The binder covers a surface of strands and adjoining loops, including the N-terminal segment, on an anti-sigma factor from Actinomycetota. It is an antibody Fv made of a heavy-chain and a light-chain variable domain. All structures here are predicted, and every statement about binding is computed from them rather than measured.

Target sequence: MKADEITLTMPRDRAFYTVAHLVLGGLGIRLNLTIENLEDLQLALDAVLERVRETDEVTITLRLKGGEIETAIGPMRDGVGDELEASGGEEVGLRRILDTLVDRVELSPGEGGDWVKLTKAVEVRSE

Starting design: VH: QITLKESGPTLVKPTQTLTLTCTFSGFEKNYINVFDSWIRQPPGKALEWLALIDDDDEKLNNPSLKSRLTVTKDTSKNQVVLTMTNMDPVDTATYYCARGYAGEGAEYWGQGTLVTVSS VL: DIQMTQSPSSLSTSVGDRVTITCRASQGIKKYLAWYQQKPGKAPKLLIYEAFWLGSGVASRFSGSGSGTDFTFTISSLQPEDVATYFCQQVYSDNWTFGQGTKLEIK

A model of the two together, with the target as the first chain:
């Protein structure tokens, strides 16, 4: 038994964010996600990708687990953890943005740097 | 809220067949991409994986015990059943059921049930 | 099938010390390794999955690393409640074997 997991590794370049959206869109169709869930995930992914700094590549993994979809983004150099823990000031922080879009935001050290995991409860269509 | 509970006999004679039932409660109906496992642990010894069954009714048995093990699933009762034939005193152990996601290991465990095999 | 060799088999150390336990697979298992804590009379508790992700509610002093065949589990600063036996498990393929365990005690 192997995990159902889809992985995309791409250059850290805004030109490639559209590719990530297309992959997520294709997965959304395959998994029968609602349009609202897909849009929320795409916005959350964008919010994280806009904060990725000082890396050449980013890897995005997607898993459907127990009525939730998990999206892991990394590796990230220093700074994203600080942005997740930093709130307030004059602008809306990354954690506040993510909290409006997904149900859980986790940070973990991993291979090559920090990884962010986004978890959203979804209603999976059974057709 | 989420619980797993092993049930079945606690004393079995050599050569008898052991049947253990794991009952799951508190999981949502769309809880998918999981596997359900049986694991045993002889007193004071290491954990030994016995068998599993997944959402698609695919099964794996520990090859050293393969001919003795049958695992089945009854989704209408939220149960997974282990049958182990020809019990021997060396099979005395605490038997656990567990549930997890493929590739991650088992997040949920029952409390375990001690099964003693003796004359 | 895949054998998991865990070391040391037992360890005794002081509160506040850094603890390191290793697990070696007989063949490559990529990231598919779990670490468990088991206290006497209790079922195992999943601490780490996919080599480095912390399980839900698991304290940040626990960490894992490695891929392929060599894996490390670390407690950054040992606490009294960490006295337990620790197991690794490969969940890559086949019979999902466990390591033999490491018994951790406080001096």

Residues are numbered sequentially along each chain, without an antibody numbering scheme. Those labelled heavy-chain or light-chain belong to the binder, and the others to the target. Each trial mutates the reference, which is the best design so far and initially the starting design.

Trial 1 changes heavy-chain asparagine 33 to tyrosine in CDR-H1, where the asparagine hydrogen-bonds to the backbone of Leu64. Predicted affinity decreases. The mutant cannot be placed confidently on the target, possibly because a large ring cannot reproduce the short amide's bond.

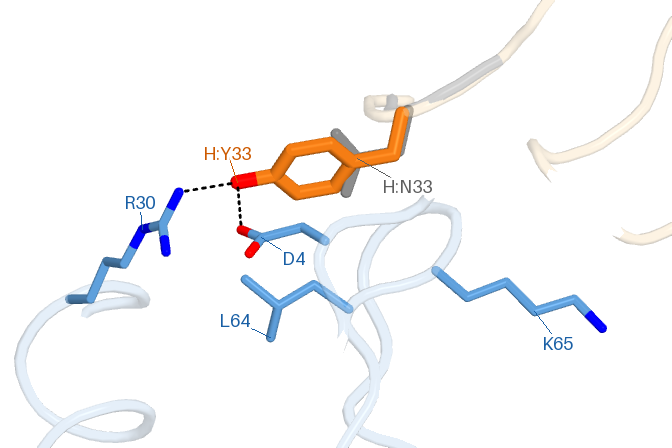
Heavy-chain asparagine 33 to tyrosine, with the old side chain gray, the new one orange and target Asp4, Arg30, Leu64 and Lys65 blue. Dashes in these pictures mark polar contacts in a single prediction; the text goes by what most predictions agree on, which may be fewer bonds.

Trial 2 mutates light-chain phenylalanine 52 to leucine in CDR-L2. The phenylalanine lies against Pro109, Gly110 and Trp115, and its backbone hydrogen-bonds to Ser108. The predicted effect is negative, and no reliable complex emerges. Hydrophobic character alone is apparently not enough here.

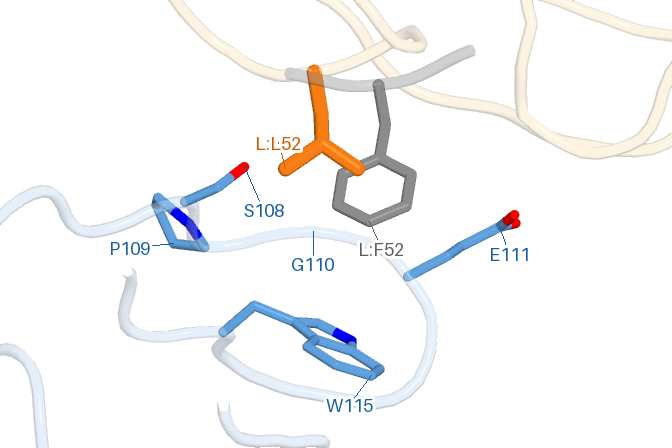
Light-chain phenylalanine 52 to leucine, with target Ser108, Pro109, Gly110 and Trp115.

In trial 3, heavy-chain asparagine 33 to valine replaces the amide that bonds to Leu64. Predicted affinity is far lower. The binding geometry is uncertain, but valine has no side-chain hydrogen-bond donor, which may account for the loss.

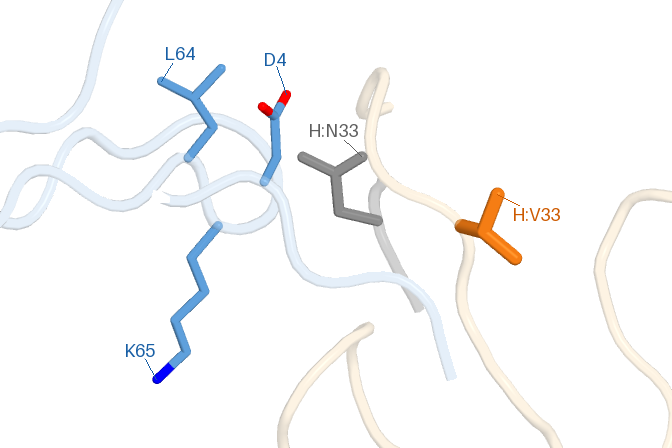
Heavy-chain asparagine 33 to valine, with target Asp4, Leu64 and Lys65.

Trial 4 tests heavy-chain asparagine 33 to histidine at the same Leu64 contact. The mutation is disfavored by the calculation and yields no dependable model. Histidine can donate a hydrogen bond, so the result suggests that size and geometry matter as well as polarity.

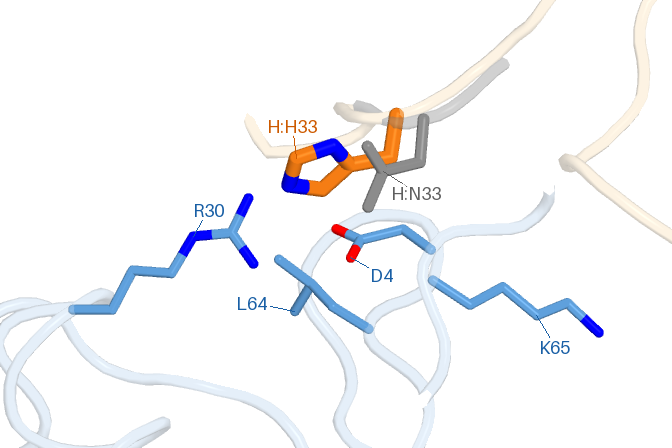
Heavy-chain asparagine 33 to histidine, with target Asp4, Arg30, Leu64 and Lys65.

Trial 5 changes light-chain valine 91 to isoleucine in CDR-L3, where the valine makes no consistent contact with the target. Predicted affinity is lower, and the binder's placement becomes uncertain. The interface contacts do not explain this result.

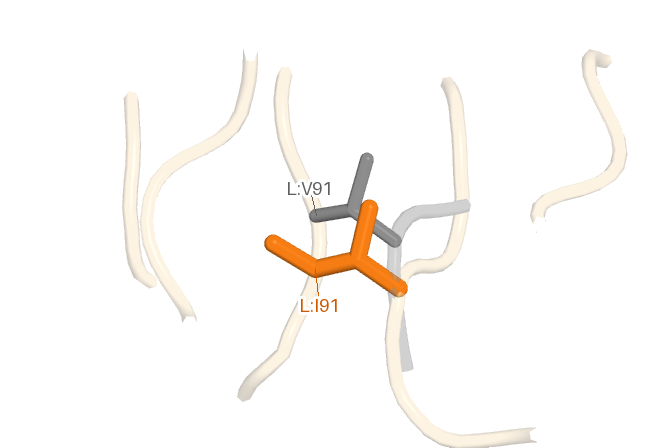
Light-chain valine 91 to isoleucine, with no target residue close enough to draw.

Trial 6 mutates heavy-chain alanine 102 to valine in CDR-H3. The alanine touches Ala3, and its backbone hydrogen-bonds to Arg63. Predicted affinity increases, and this design becomes the reference. Valine keeps those contacts and also reaches Met1 and Lys2, although heavy-chain Glu58 loses its contact with Met1. The added methyl groups probably fill space against the target's N-terminus.

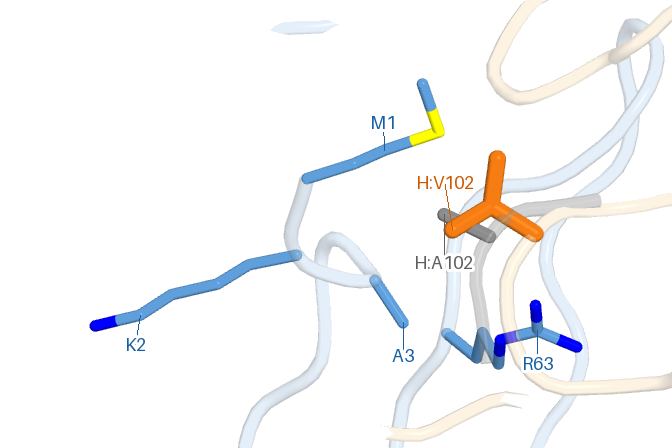
Heavy-chain alanine 102 to valine, with target Met1, Lys2, Ala3 and Arg63.

In trial 7, light-chain phenylalanine 52 to glutamine replaces the ring that rests on Pro109, Gly110 and Trp115. Predicted affinity is essentially unchanged, and the reference keeps phenylalanine. Glutamine retains the backbone bond to Ser108 and adds a hydrogen bond to the backbone of Pro109, while heavy-chain Asn33 gains contact with Asp4. These gains may offset the lost ring packing.

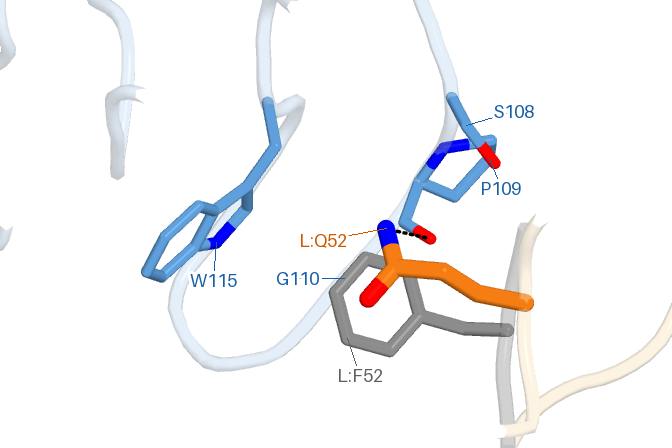
Light-chain phenylalanine 52 to glutamine, with target Ser108, Pro109, Gly110 and Trp115.

Trial 8 changes heavy-chain tyrosine 101 to glutamine in CDR-H3, where the tyrosine lies against Lys65 and Gly66. The predicted effect is strongly negative, with no well-defined complex. A flexible amide probably cannot cover this stretch as a flat ring does.

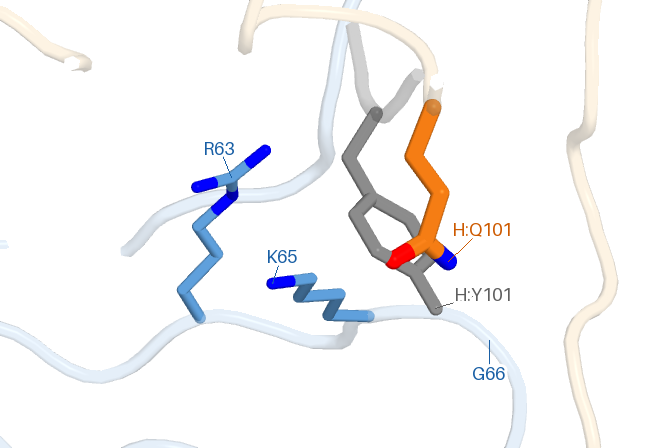
Heavy-chain tyrosine 101 to glutamine, with target Arg63, Lys65 and Gly66.

Trial 9 tests light-chain phenylalanine 52 to arginine at the contact with Pro109, Gly110 and Trp115. Predicted affinity decreases. The model is too uncertain to assign new contacts, but a long, charged side chain may be a poor match for these uncharged residues.

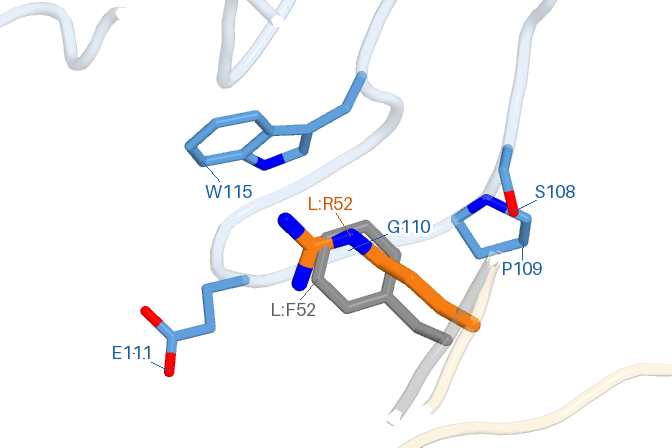
Light-chain phenylalanine 52 to arginine, with target Pro109, Gly110, Glu111 and Trp115.

Trial 10 mutates heavy-chain asparagine 33 to isoleucine, again at the hydrogen bond to Leu64. It is strongly disfavored by the calculation, which finds no convincing bound arrangement. Like valine, isoleucine is nonpolar and branched near the backbone, and may leave the Leu64 backbone without a partner.

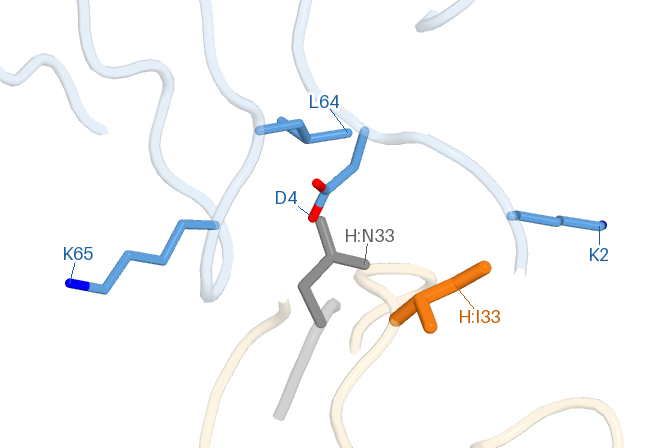
Heavy-chain asparagine 33 to isoleucine, with target Lys2, Asp4, Leu64 and Lys65.

Trial 11 changes light-chain tryptophan 53 to serine in CDR-L2. In the reference, the tryptophan spans Glu106, Ser108, Trp115, Val116 and Lys117. Predicted affinity decreases sharply, and the complex is no longer modelled reliably. Serine is presumably too small to cover these strands.

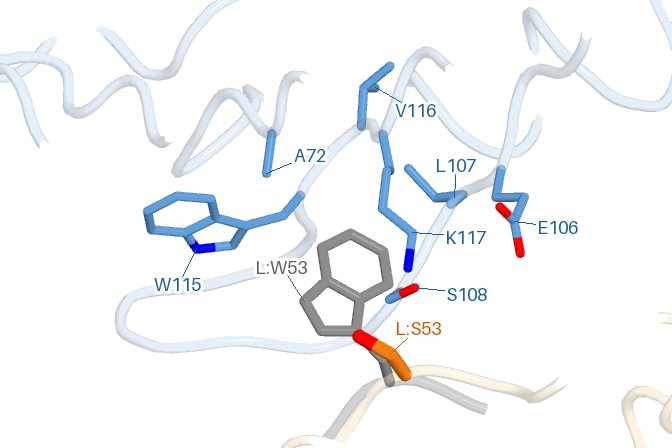
Light-chain tryptophan 53 to serine, with target Glu106, Ser108, Trp115, Val116 and Lys117.

In trial 12, light-chain aspartate 94 to valine alters a CDR-L3 residue that only grazes Met1. Predicted affinity is much lower, and the binding mode is unresolved. So slight a contact does not explain so large a loss.

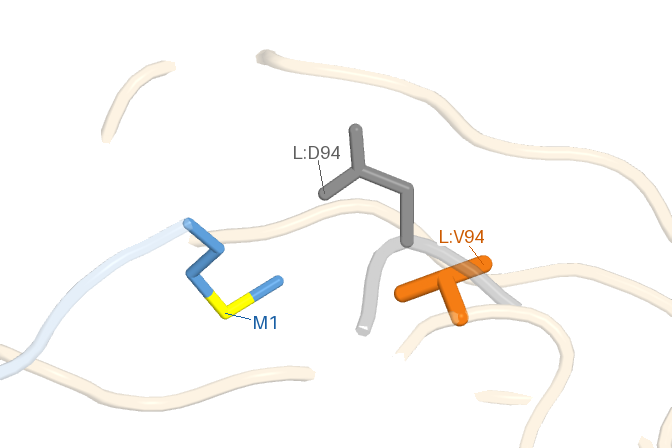
Light-chain aspartate 94 to valine, with target Met1.

Trial 13 tests light-chain aspartate 94 to phenylalanine at the same marginal contact with Met1. The predicted effect is again strongly negative, with no trustworthy placement. Since both hydrophobic replacements fare badly, the aspartate may support the shape or solvation of its own loop, although the contacts do not show this.

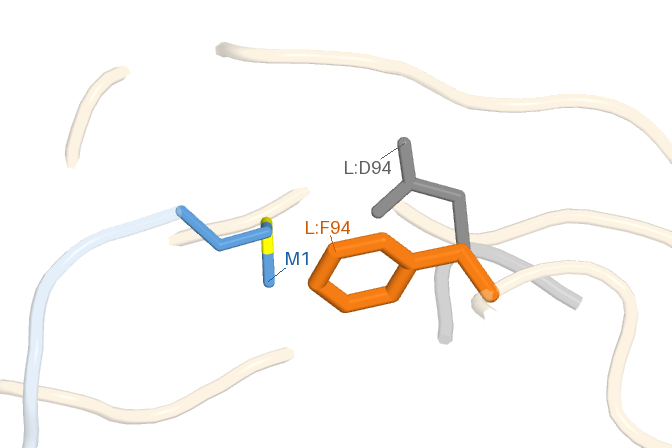
Light-chain aspartate 94 to phenylalanine, with target Met1.

Trial 14 mutates light-chain phenylalanine 52 to asparagine, replacing the ring beside Pro109, Gly110 and Trp115. Predicted affinity is lower. Asparagine makes the same hydrogen bonds to Ser108 and Pro109 as glutamine, so these bonds do not explain the difference between them. The shorter side chain may compensate less well for the missing ring.

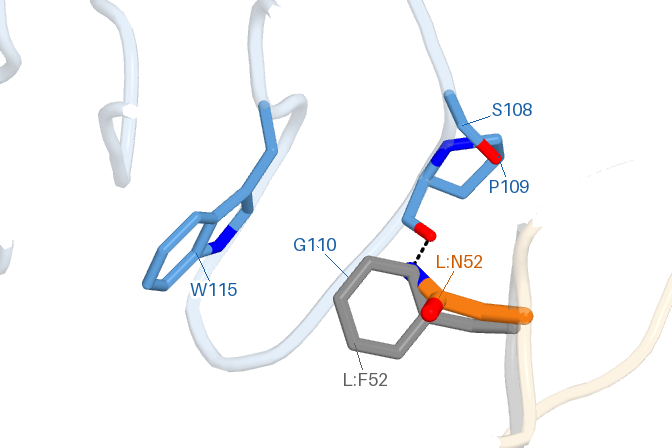
Light-chain phenylalanine 52 to asparagine, with target Ser108, Pro109, Gly110 and Trp115.

Trial 15 changes heavy-chain tyrosine 101 to aspartate, where the ring covers Lys65 and Gly66. The mutation is heavily disfavored by the calculation, and new contacts cannot be assigned with confidence. A negative charge near Lys65 apparently does not substitute for aromatic packing.

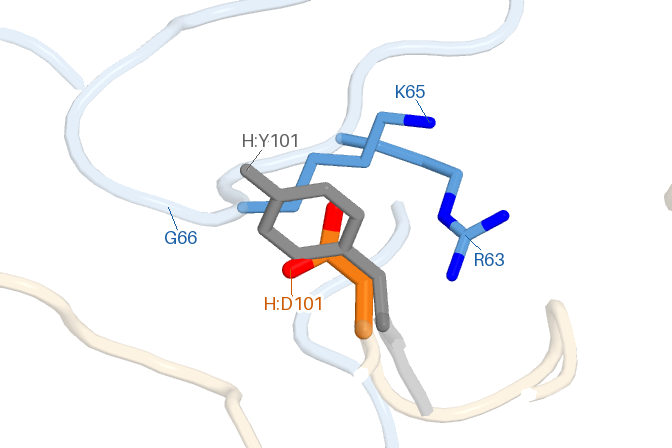
Heavy-chain tyrosine 101 to aspartate, with target Arg63, Lys65 and Gly66.

Trial 16 mutates heavy-chain glutamate 104 to aspartate in CDR-H3. The glutamate lies against Arg63 and Lys65, forms salt bridges with them, and sits near the like-charged Glu70. Predicted affinity increases greatly, and this design becomes the reference. Aspartate keeps the salt bridges, gives up the packing and is no longer close to Glu70. Elsewhere, heavy-chain Asn30 and Ile32 gain packing against Gly66, and light-chain Tyr32 against Ala3. Shortening the side chain by one methylene probably eases repulsion and may let the neighboring loops settle closer.

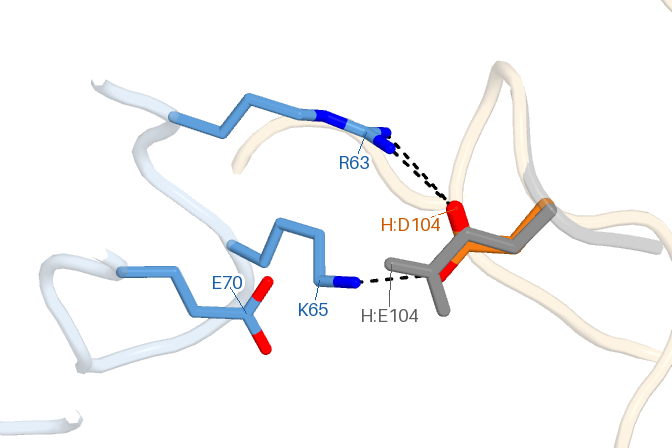
Heavy-chain glutamate 104 to aspartate, with target Arg63, Lys65 and Glu70.

Trial 17 changes light-chain tryptophan 53 to isoleucine, where the indole covers Glu106, Ser108 and Trp115 through Lys117. Predicted affinity is far lower, and no reliable complex results. Together with the serine result, this suggests that the site needs a broad ring, which a smaller hydrophobic group cannot replace.

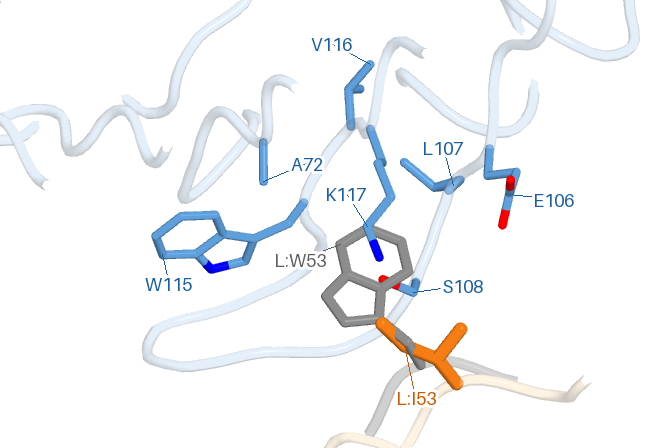
Light-chain tryptophan 53 to isoleucine, with target Glu106, Ser108, Trp115, Val116 and Lys117.

The best design overall is that of trial 16, which carries heavy-chain alanine 102 to valine and heavy-chain glutamate 104 to aspartate. Its predicted affinity is far higher than that of the starting design, and its interface is modelled with moderate confidence.

Final design: VH: QITLKESGPTLVKPTQTLTLTCTFSGFEKNYINVFDSWIRQPPGKALEWLALIDDDDEKLNNPSLKSRLTVTKDTSKNQVVLTMTNMDPVDTATYYCARGYVGDGAEYWGQGTLVTVSS VL: DIQMTQSPSSLSTSVGDRVTITCRASQGIKKYLAWYQQKPGKAPKLLIYEAFWLGSGVASRFSGSGSGTDFTFTISSLQPEDVATYFCQQVYSDNWTFGQGTKLEIK

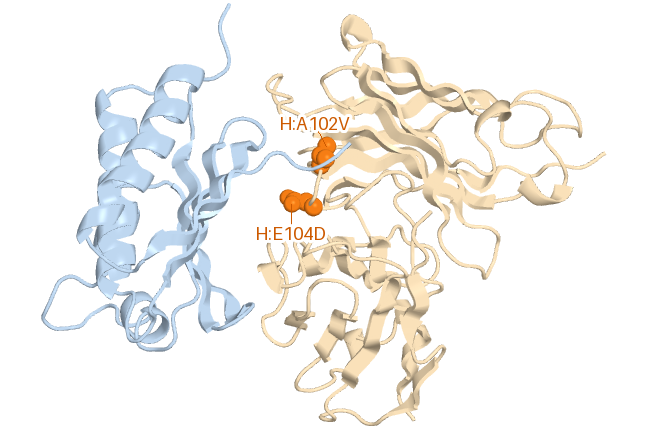
The final complex, with the target pale blue, the binder pale orange and the side chains that differ from the start as orange spheres.

Against this target, the predictions favor a binder that engages Arg63 through Gly66 with closely fitted side chains. These are a short acid at heavy-chain 104 that pairs with Arg63 and Lys65 while avoiding Glu70, a tyrosine ring at heavy-chain 101 over Lys65 and Gly66, and asparagine at heavy-chain 33 for the Leu64 backbone. At heavy-chain 102, valine is preferred to alanine against the N-terminus. On the strands around Trp115, the predictions favor tryptophan at light-chain 53, with either phenylalanine or glutamine at light-chain 52.

The changes predicted to weaken binding, and so best avoided, are rings or branched hydrophobic residues at heavy-chain 33, removal of the ring at heavy-chain 101 or light-chain 53, and leucine, arginine or asparagine at light-chain 52. The predictions also favor keeping light-chain Val91 and Asp94, even though they make little or no direct contact with the target.